# Variants of a minibinder against a ParE-like toxin domain

The target is a bacterial ParE-like toxin domain-containing protein.

Target sequence: MNYRLRSYTLPSFWDAYRRLPERVKQQARESYEYFLSDPRHPSLDFKRVGQRRPVYSVRVNIDYRALGVLDSGEIVWFWIGPHDEYDRLLRRN

Starting binder sequence: MEFYITGPAGKVFVRSEDGKIFLKAENGSTIFIDYKTADVNVEYSKVKSEEDGRNNSYLLLAALYAVSEIVEDEEIKREIILKLIQELL

In silico complex, binder last:
């Protein structure tokens, strides 16, 4: 039986969220609902992407990703944005 | 101004004055931010345990919080946030 993750969101996430197209905001809310229900839902592609710290990503849609730090059963979302910006952030590792 | 950001991994001391933000985690790791120039300087204490790793991760999250609350210039804020995210990854 999977233990539920506690989910928190930083102001930096909301700053980025506000700049999203309205359609993407809707899809982000849907992805969050899936995440709360089942973090392993296949559409989320929930996986670790941080090399130094336990940073995880989820897929909002083909063009958008969100990032959070997962520790001790809690995840803190700190960024959401376009896939090309996400790729640039990850390549700098 | 001075305050603490409190969370599961302990608390982070924050001081902001004269265009600068200083943060200090319980394990002694620090971040200095000059938000007139977008300079970010991170100094980690030696990591001796998993708790130190959590302190360092929480310090970076606290810095993201503080920058979002304190820095008004959107362009500088975004630059600092990106630098902090790169430290997380």
């Amino acid at each position: 039986m999977n233990y539920r993750l506690r989910s928190y969101t930083l102001p930096s996430f909301w700053d980025a969220y506000r700049r999203l197209p309205e359609r993407v905001k809707q899809q982000a809310r849907e992805s969050y609902e899936y995440f709360l229900s089942d973090p392993r839902h296949p559409s989320l592609d929930f996986k670790r992407v941080g090399q130094r710290r336990p940073v995880y990503s989820v897929r909002v849609n083909i063009d958008y990703r969100a990032l959070g730090v997962l520790d001790s059963g809690e995840i803190v979302w700190f960024w959401i944005g376009p896939h090309d910006e996400y790729d640039r952030l990850l390549r700098r590792n | 101004m001075e305050f603490y950001i409190t969370g599961p991994a302990g608390k982070v001391f924050v001081r902001s004055e004269d265009g600068k933000i200083f943060l200090k985690a319980e394990n002694g790791s620090t971040i200095f931010i000059d938000y007139k120039t977008a300079d970010v300087n991170v100094e980690y204490s030696k990591v001796k345990s998993e708790e130190d790793g959590r302190n360092n991760s929480y310090l970076l999250l606290a810095a993201l919080y503080a920058v979002s609350e304190i820095v008004e210039d959107e362009e500088i804020k975004r630059e600092i946030i990106l630098k902090l995210i790169q430290e997380l990854l």

All structures and outcomes described here are computed predictions, and none has been checked by experiment.

## E69K+L88V

Due to E69K+L88V, the predicted interaction is undermined relative to the starting sequence, which remains the parent. Binder position 69, in helix 1, only grazes target P11 with either side chain. In helix 2, valine keeps the contact that leucine makes with target F78, and elsewhere binder S68 gains a hydrogen bond to target D15. These contacts do not explain the decline, although the shorter valine may fill its space less well.

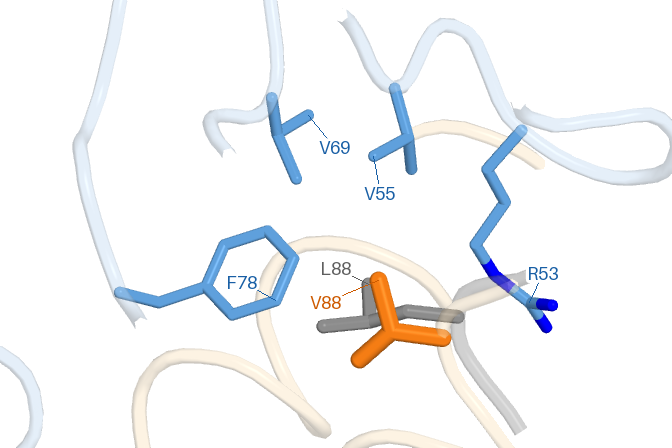
L88V beside target R53, V55, V69 and F78, with the old side chain in gray, the new one in orange and target residues in blue. The close-ups each come from a single predicted structure, whose polar contacts are dashed; a bond that most other predictions lack is treated as absent in the text.

## L64Y

The predicted verdict on L64Y is that it strongly destabilizes binding. In the parent sequence, this helix 1 leucine rests against target L10 and F78. With tyrosine, the binder cannot be placed reliably on the target, so the new contacts are unknown. A larger, hydroxyl-bearing ring probably fits this nonpolar site poorly, and leucine is retained.

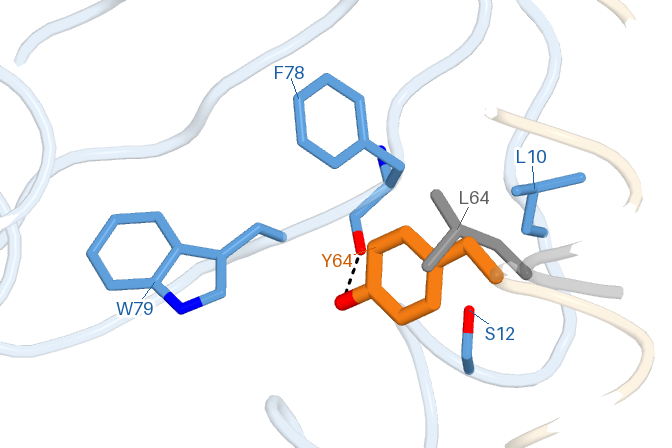
L64Y with target L10, S12, F78 and W79.

## E87D+L88Y

When introduced into this binder, E87D+L88Y is predicted to impair binding. Shortening the acid in helix 2 trades a salt bridge with target R52 for a backbone hydrogen bond. The tyrosine leaves target F78 for R53 and V55 and makes backbone hydrogen bonds to target R52 and R53, while binder Y44 loses its hydrogen bond to R53 and binder L60 its packing there. Either change could be responsible, and neither is kept.

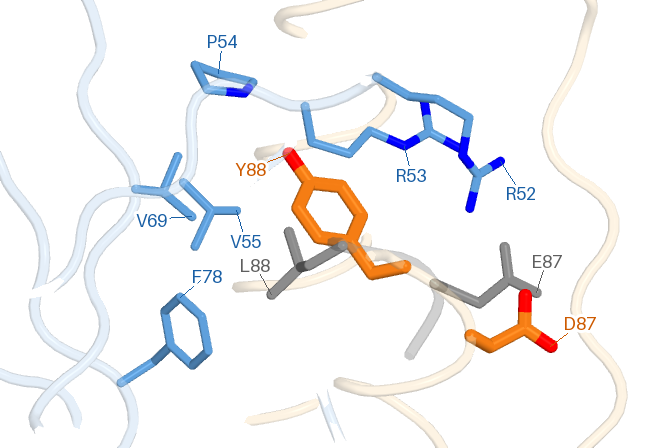
E87D+L88Y with target R52, R53, V55 and F78.

## L61K+L89I

With L61K+L89I in place, the binder is expected to hold the target more loosely. Binder L61, in helix 1, lies against target L10, V69, V76 and F78; lysine loses F78 and brings a charge to this hydrophobic patch. At the binder's C terminus, isoleucine preserves the side-chain packing but lacks the backbone hydrogen bonds to target Q51 and N93. Burying a charge is a plausible cost, though this design does not separate the changes. The parent sequence stands.

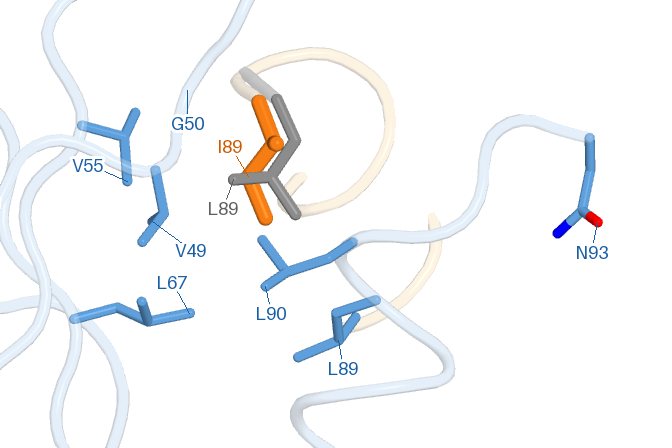
L89I with target V55, L89, L90 and N93.

## I85W

Due to I85W, the modelled interaction is weakened. Like isoleucine, tryptophan at this helix 2 position meets target F78, W79 and L89. However, binder S68 and L89 lose their hydrogen bonds to the backbone of target S12 and R52, respectively. The bulky indole may shift the binder without reaching any new partner, and isoleucine stays.

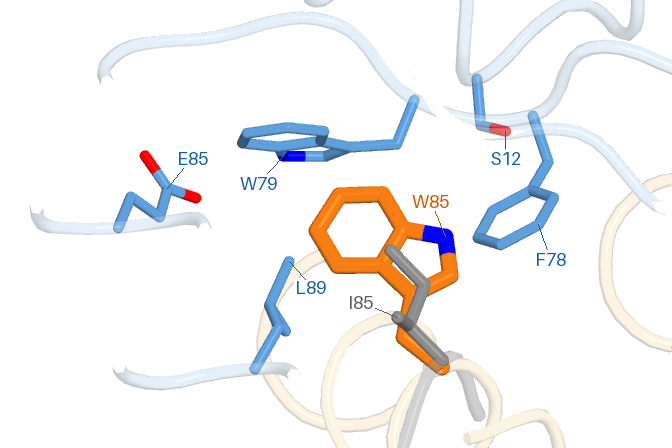
I85W with target S12, F78, W79 and L89.

## L60M

For L60M, the computed verdict is a less stable complex. Binder L60, in helix 1, leans on target R53, whereas methionine finds no lasting partner. Binder Y44 also loses its hydrogen bond to R53, and binder L61 its contact with target F78. New packing by binder I81 and L88 apparently does not compensate. The more flexible methionine may brace the arginine less well, and it is not carried forward.

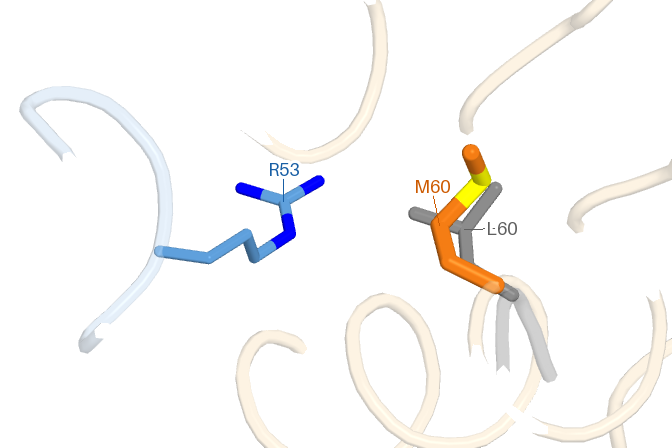
L60M with target R53.

## G53E

When introduced into helix 1, G53E improves predicted binding. Glycine makes no persistent contact, while glutamate just reaches target R52 and R53. Elsewhere, binder Y58 gains packing and a hydrogen bond with target D71, and binder S68 bonds to target D15, although contacts with target E74 and N93 disappear. A negative charge near the arginines may help, as may replacing a flexible glycine within a helix. This design becomes the parent sequence.

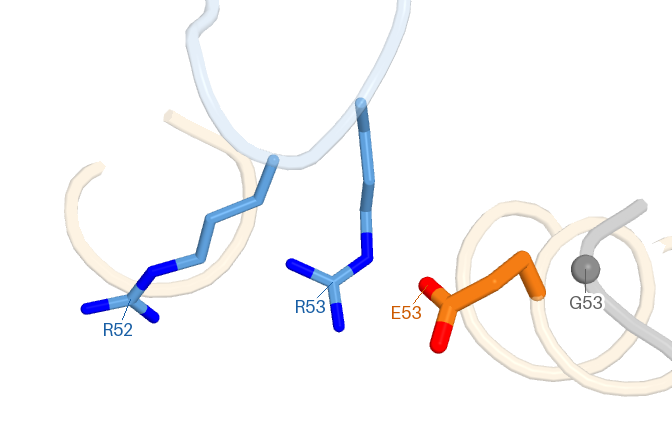
G53E with target R52 and R53.

## S57T

Once S57T is made, the binder is predicted to bind more tightly. Serine at this helix 1 position only brushes target R53 and P54, whereas threonine settles against target R53 and V69. Binder L88 gives up its own contact with V69. The added methyl group probably fills a small gap while preserving the hydroxyl, and S57T joins the parent sequence.

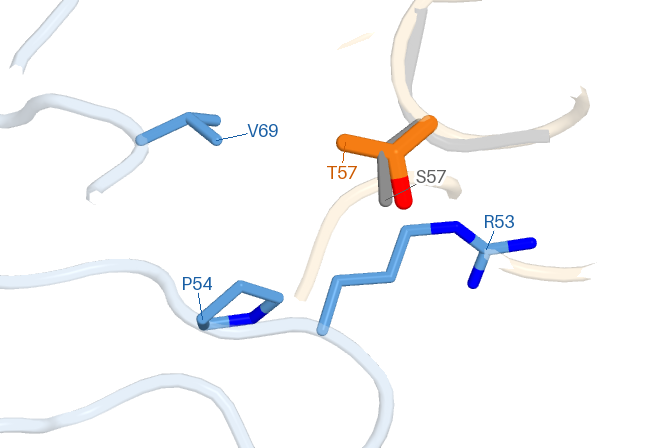
S57T with target R53, P54 and V69.

## L89M

L89M leaves the predicted interaction essentially undisturbed. The binder's terminal residue keeps its backbone hydrogen bonds with target Q51 and R52 and its packing against V55 and L90, while exchanging target L89 for V49. The site appears to accept another hydrophobic side chain of similar size. The parent sequence keeps leucine.

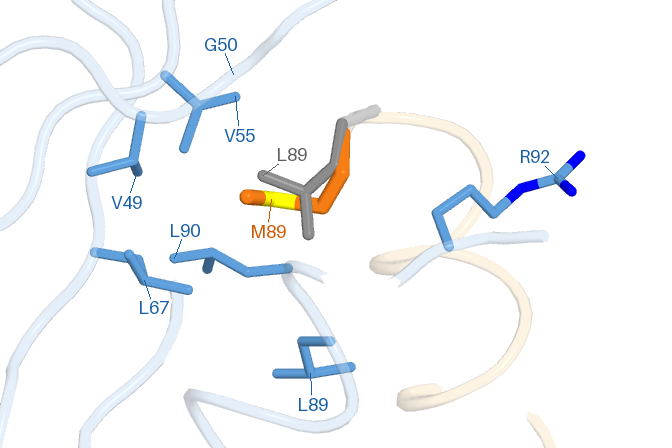
L89M with target V49, V55, L89 and L90.

## L61F

The verdict on L61F is a large predicted loss of binding. Phenylalanine still touches target L10, V69 and V76 but, like the earlier lysine, misses F78. Nearby, binder T57 loses target R53 and V69, and binder L60 also loses R53, despite new contacts elsewhere with target S12 and L89. The rigid ring may displace this stretch of helix 1, suggesting that shape matters as well as hydrophobicity. The change is dropped.

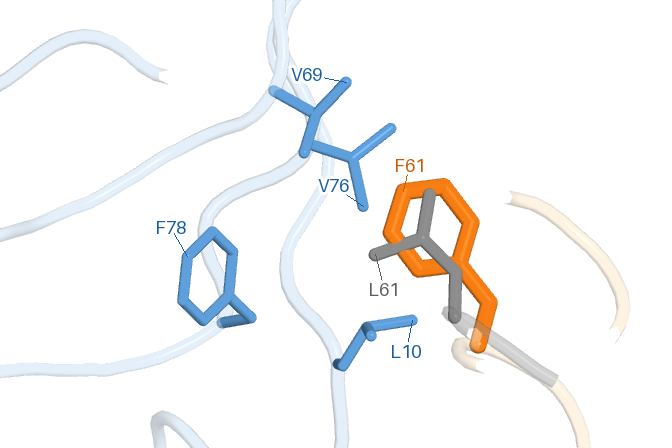
L61F with target L10, V69, V76 and F78.

## E53D

When introduced into this binder, E53D has little effect on predicted binding. In the current parent sequence, binder E53 forms a salt bridge with target R53, whereas the shorter aspartate has no stable contact. That bridge therefore seems dispensable, and the benefit over glycine may come from general charge attraction or a less flexible backbone. Glutamate is retained.

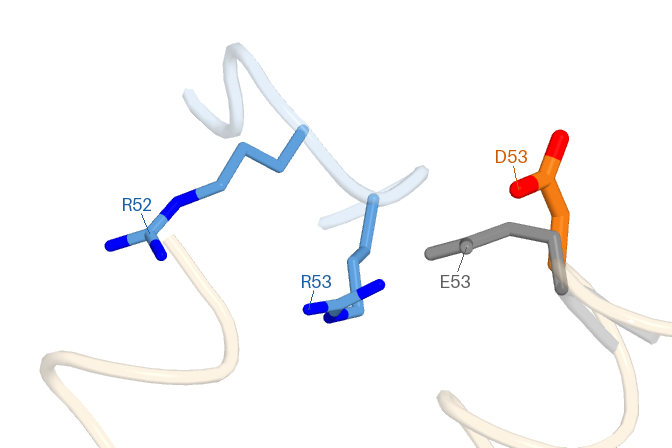
E53D with target R52 and R53.

## S68R+K77R

Once it carries S68R+K77R, the binder is expected to bind more loosely. Binder S68, in helix 1, sits against target P11 and hydrogen bonds to D15 and the backbone of S12. Arginine keeps P11 and forms a salt bridge with D15, but loses the S12 bond and approaches the positive charge of target R18. In helix 2, binder position 77 pairs with D15 either way. This points toward S68R without isolating it, and neither change is kept.

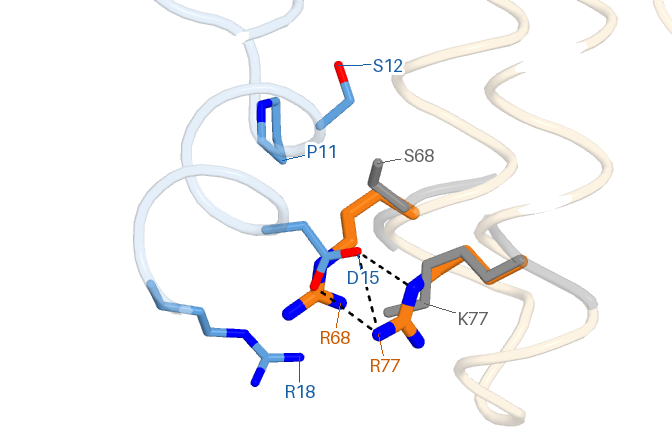
S68R+K77R with target P11, S12, D15 and R18.

## L89I

With L89I alone, the modelled interaction is about as strong as before. Isoleucine preserves the backbone bonds with target Q51 and R52 and the packing against target V55, L89 and L90. Binder E53 loses its salt bridge and R54 its packing, while binder E87 and L88 gain contacts. This tolerance suggests that L61K caused the decline of L61K+L89I, although the parent sequence then differed. Leucine remains.

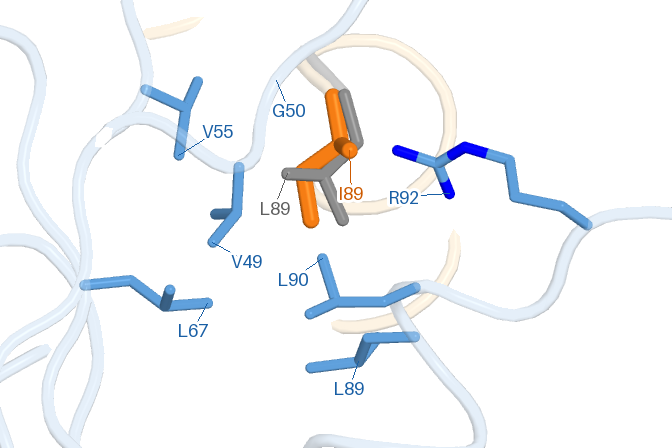
L89I with target V49, V55, L89 and L90.

## E69K+Q86K

The computed verdict on E69K+Q86K is that it stabilizes binding. Binder Q86, in helix 2, hardly reaches target R88 and L89. Lysine lies against target L89 and hydrogen bonds to the backbone of R88, L89 and R91, at the end of a target helix where exposed carbonyls suit a positive charge. Binder K69 also rests more closely on target P11 than glutamate does. Capping the helix is a plausible explanation, but the changes are not separated. Both enter the parent sequence.

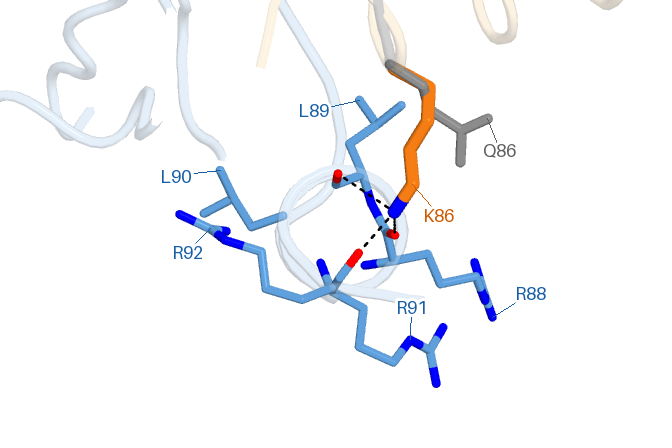
Q86K with target R88, L89 and R91.

## L89Q

When placed at the binder's C terminus, L89Q impairs predicted binding. Glutamine keeps the backbone bonds with target Q51 and R52 and the contact with L90, but no longer packs against target V55 or L89. It bonds to the backbone of target L89, while binder K86 loses its own bond there. Since methionine and isoleucine are tolerated, reduced hydrophobic packing is the likely cost. The change is not kept.

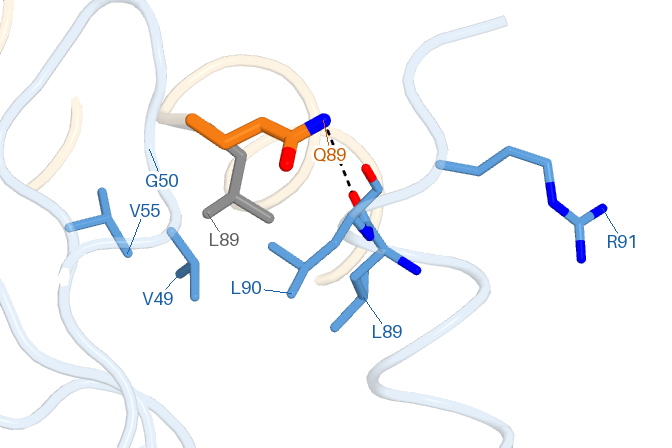
L89Q with target V55, L89 and L90.

## K69I

Once K69I is made, the binder is predicted to bind much as before. Isoleucine only skims target P11, where lysine makes a fuller contact. Lysine thus seems unnecessary here, which favors Q86K as the source of the earlier paired gain, although removing binder E69 could also contribute. The parent sequence keeps K69.

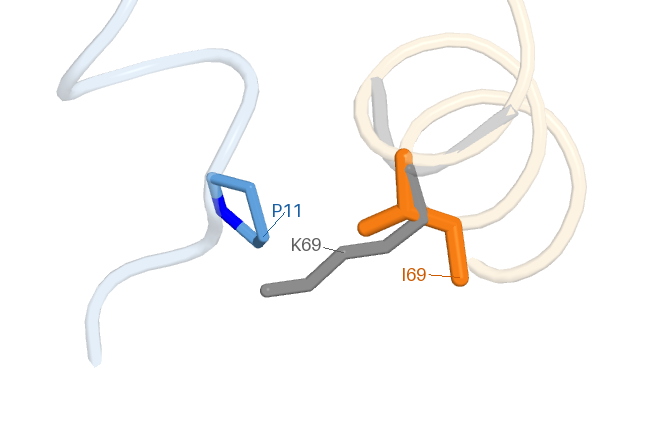
K69I with target P11.

## Y65V

Under Y65V, the computed interaction is largely undisturbed. Tyrosine at this helix 1 position covers target P11, whereas valine contacts target L10, and binder K69 also loses its packing against P11. The aromatic ring appears dispensable, perhaps because one nonpolar contact replaces another. The parent sequence is unchanged.

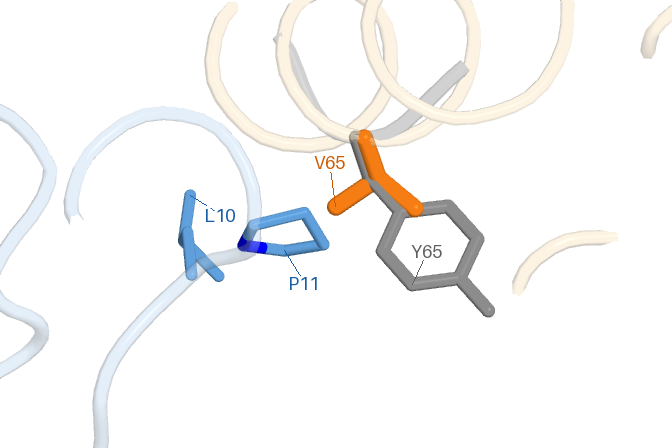
Y65V with target L10 and P11.

## G53E+S57T+E69K+Q86K

The best design overall carries G53E+S57T+E69K+Q86K. It is predicted to bind far better than the starting sequence, and its interface is modelled with confidence.

Final binder sequence: MEFYITGPAGKVFVRSEDGKIFLKAENGSTIFIDYKTADVNVEYSKVKSEEDERNNTYLLLAALYAVSKIVEDEEIKREIILKLIKELL

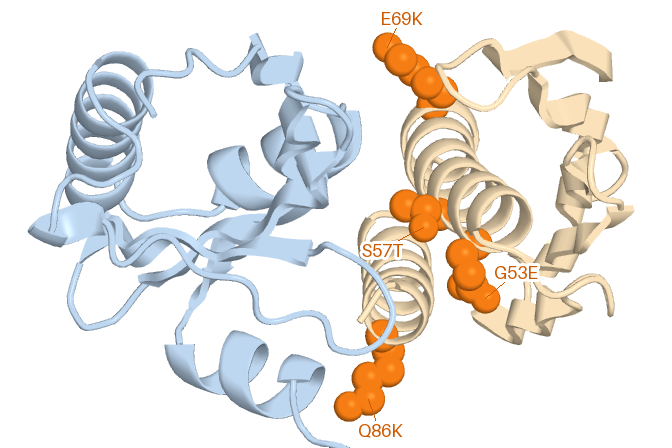
The final complex, with the target in pale blue, the binder in pale orange and side chains that differ from the start as orange spheres.

The predictions favor a core of medium-sized aliphatic side chains around target F78. Binder L61 and L64 cover that ring and target L10, binder I85 spans target F78, W79 and L89, and binder L88 adds to the F78 contact. Designs with aromatic residues at these positions fare worse, severely so at 61 and 64. Lysine at 61 and valine at 88 also appear in poorer designs, though, like tyrosine at 88, only alongside another change. Binder position 89 pairs with the backbone of target Q51 and R52 and favors leucine, isoleucine or methionine over polar glutamine.

Around this core, the predictions favor an acid at binder position 53, threonine at 57 and leucine rather than methionine at 60, all near target R53. They also appear to favor lysine at binder position 86, facing the end of the target's last helix, and a small hydrogen-bonding serine at 68, where arginine approaches a like charge. Binder positions 65 and 69, beside target P11, are more permissive and accept valine and isoleucine, respectively, with little change in predicted binding.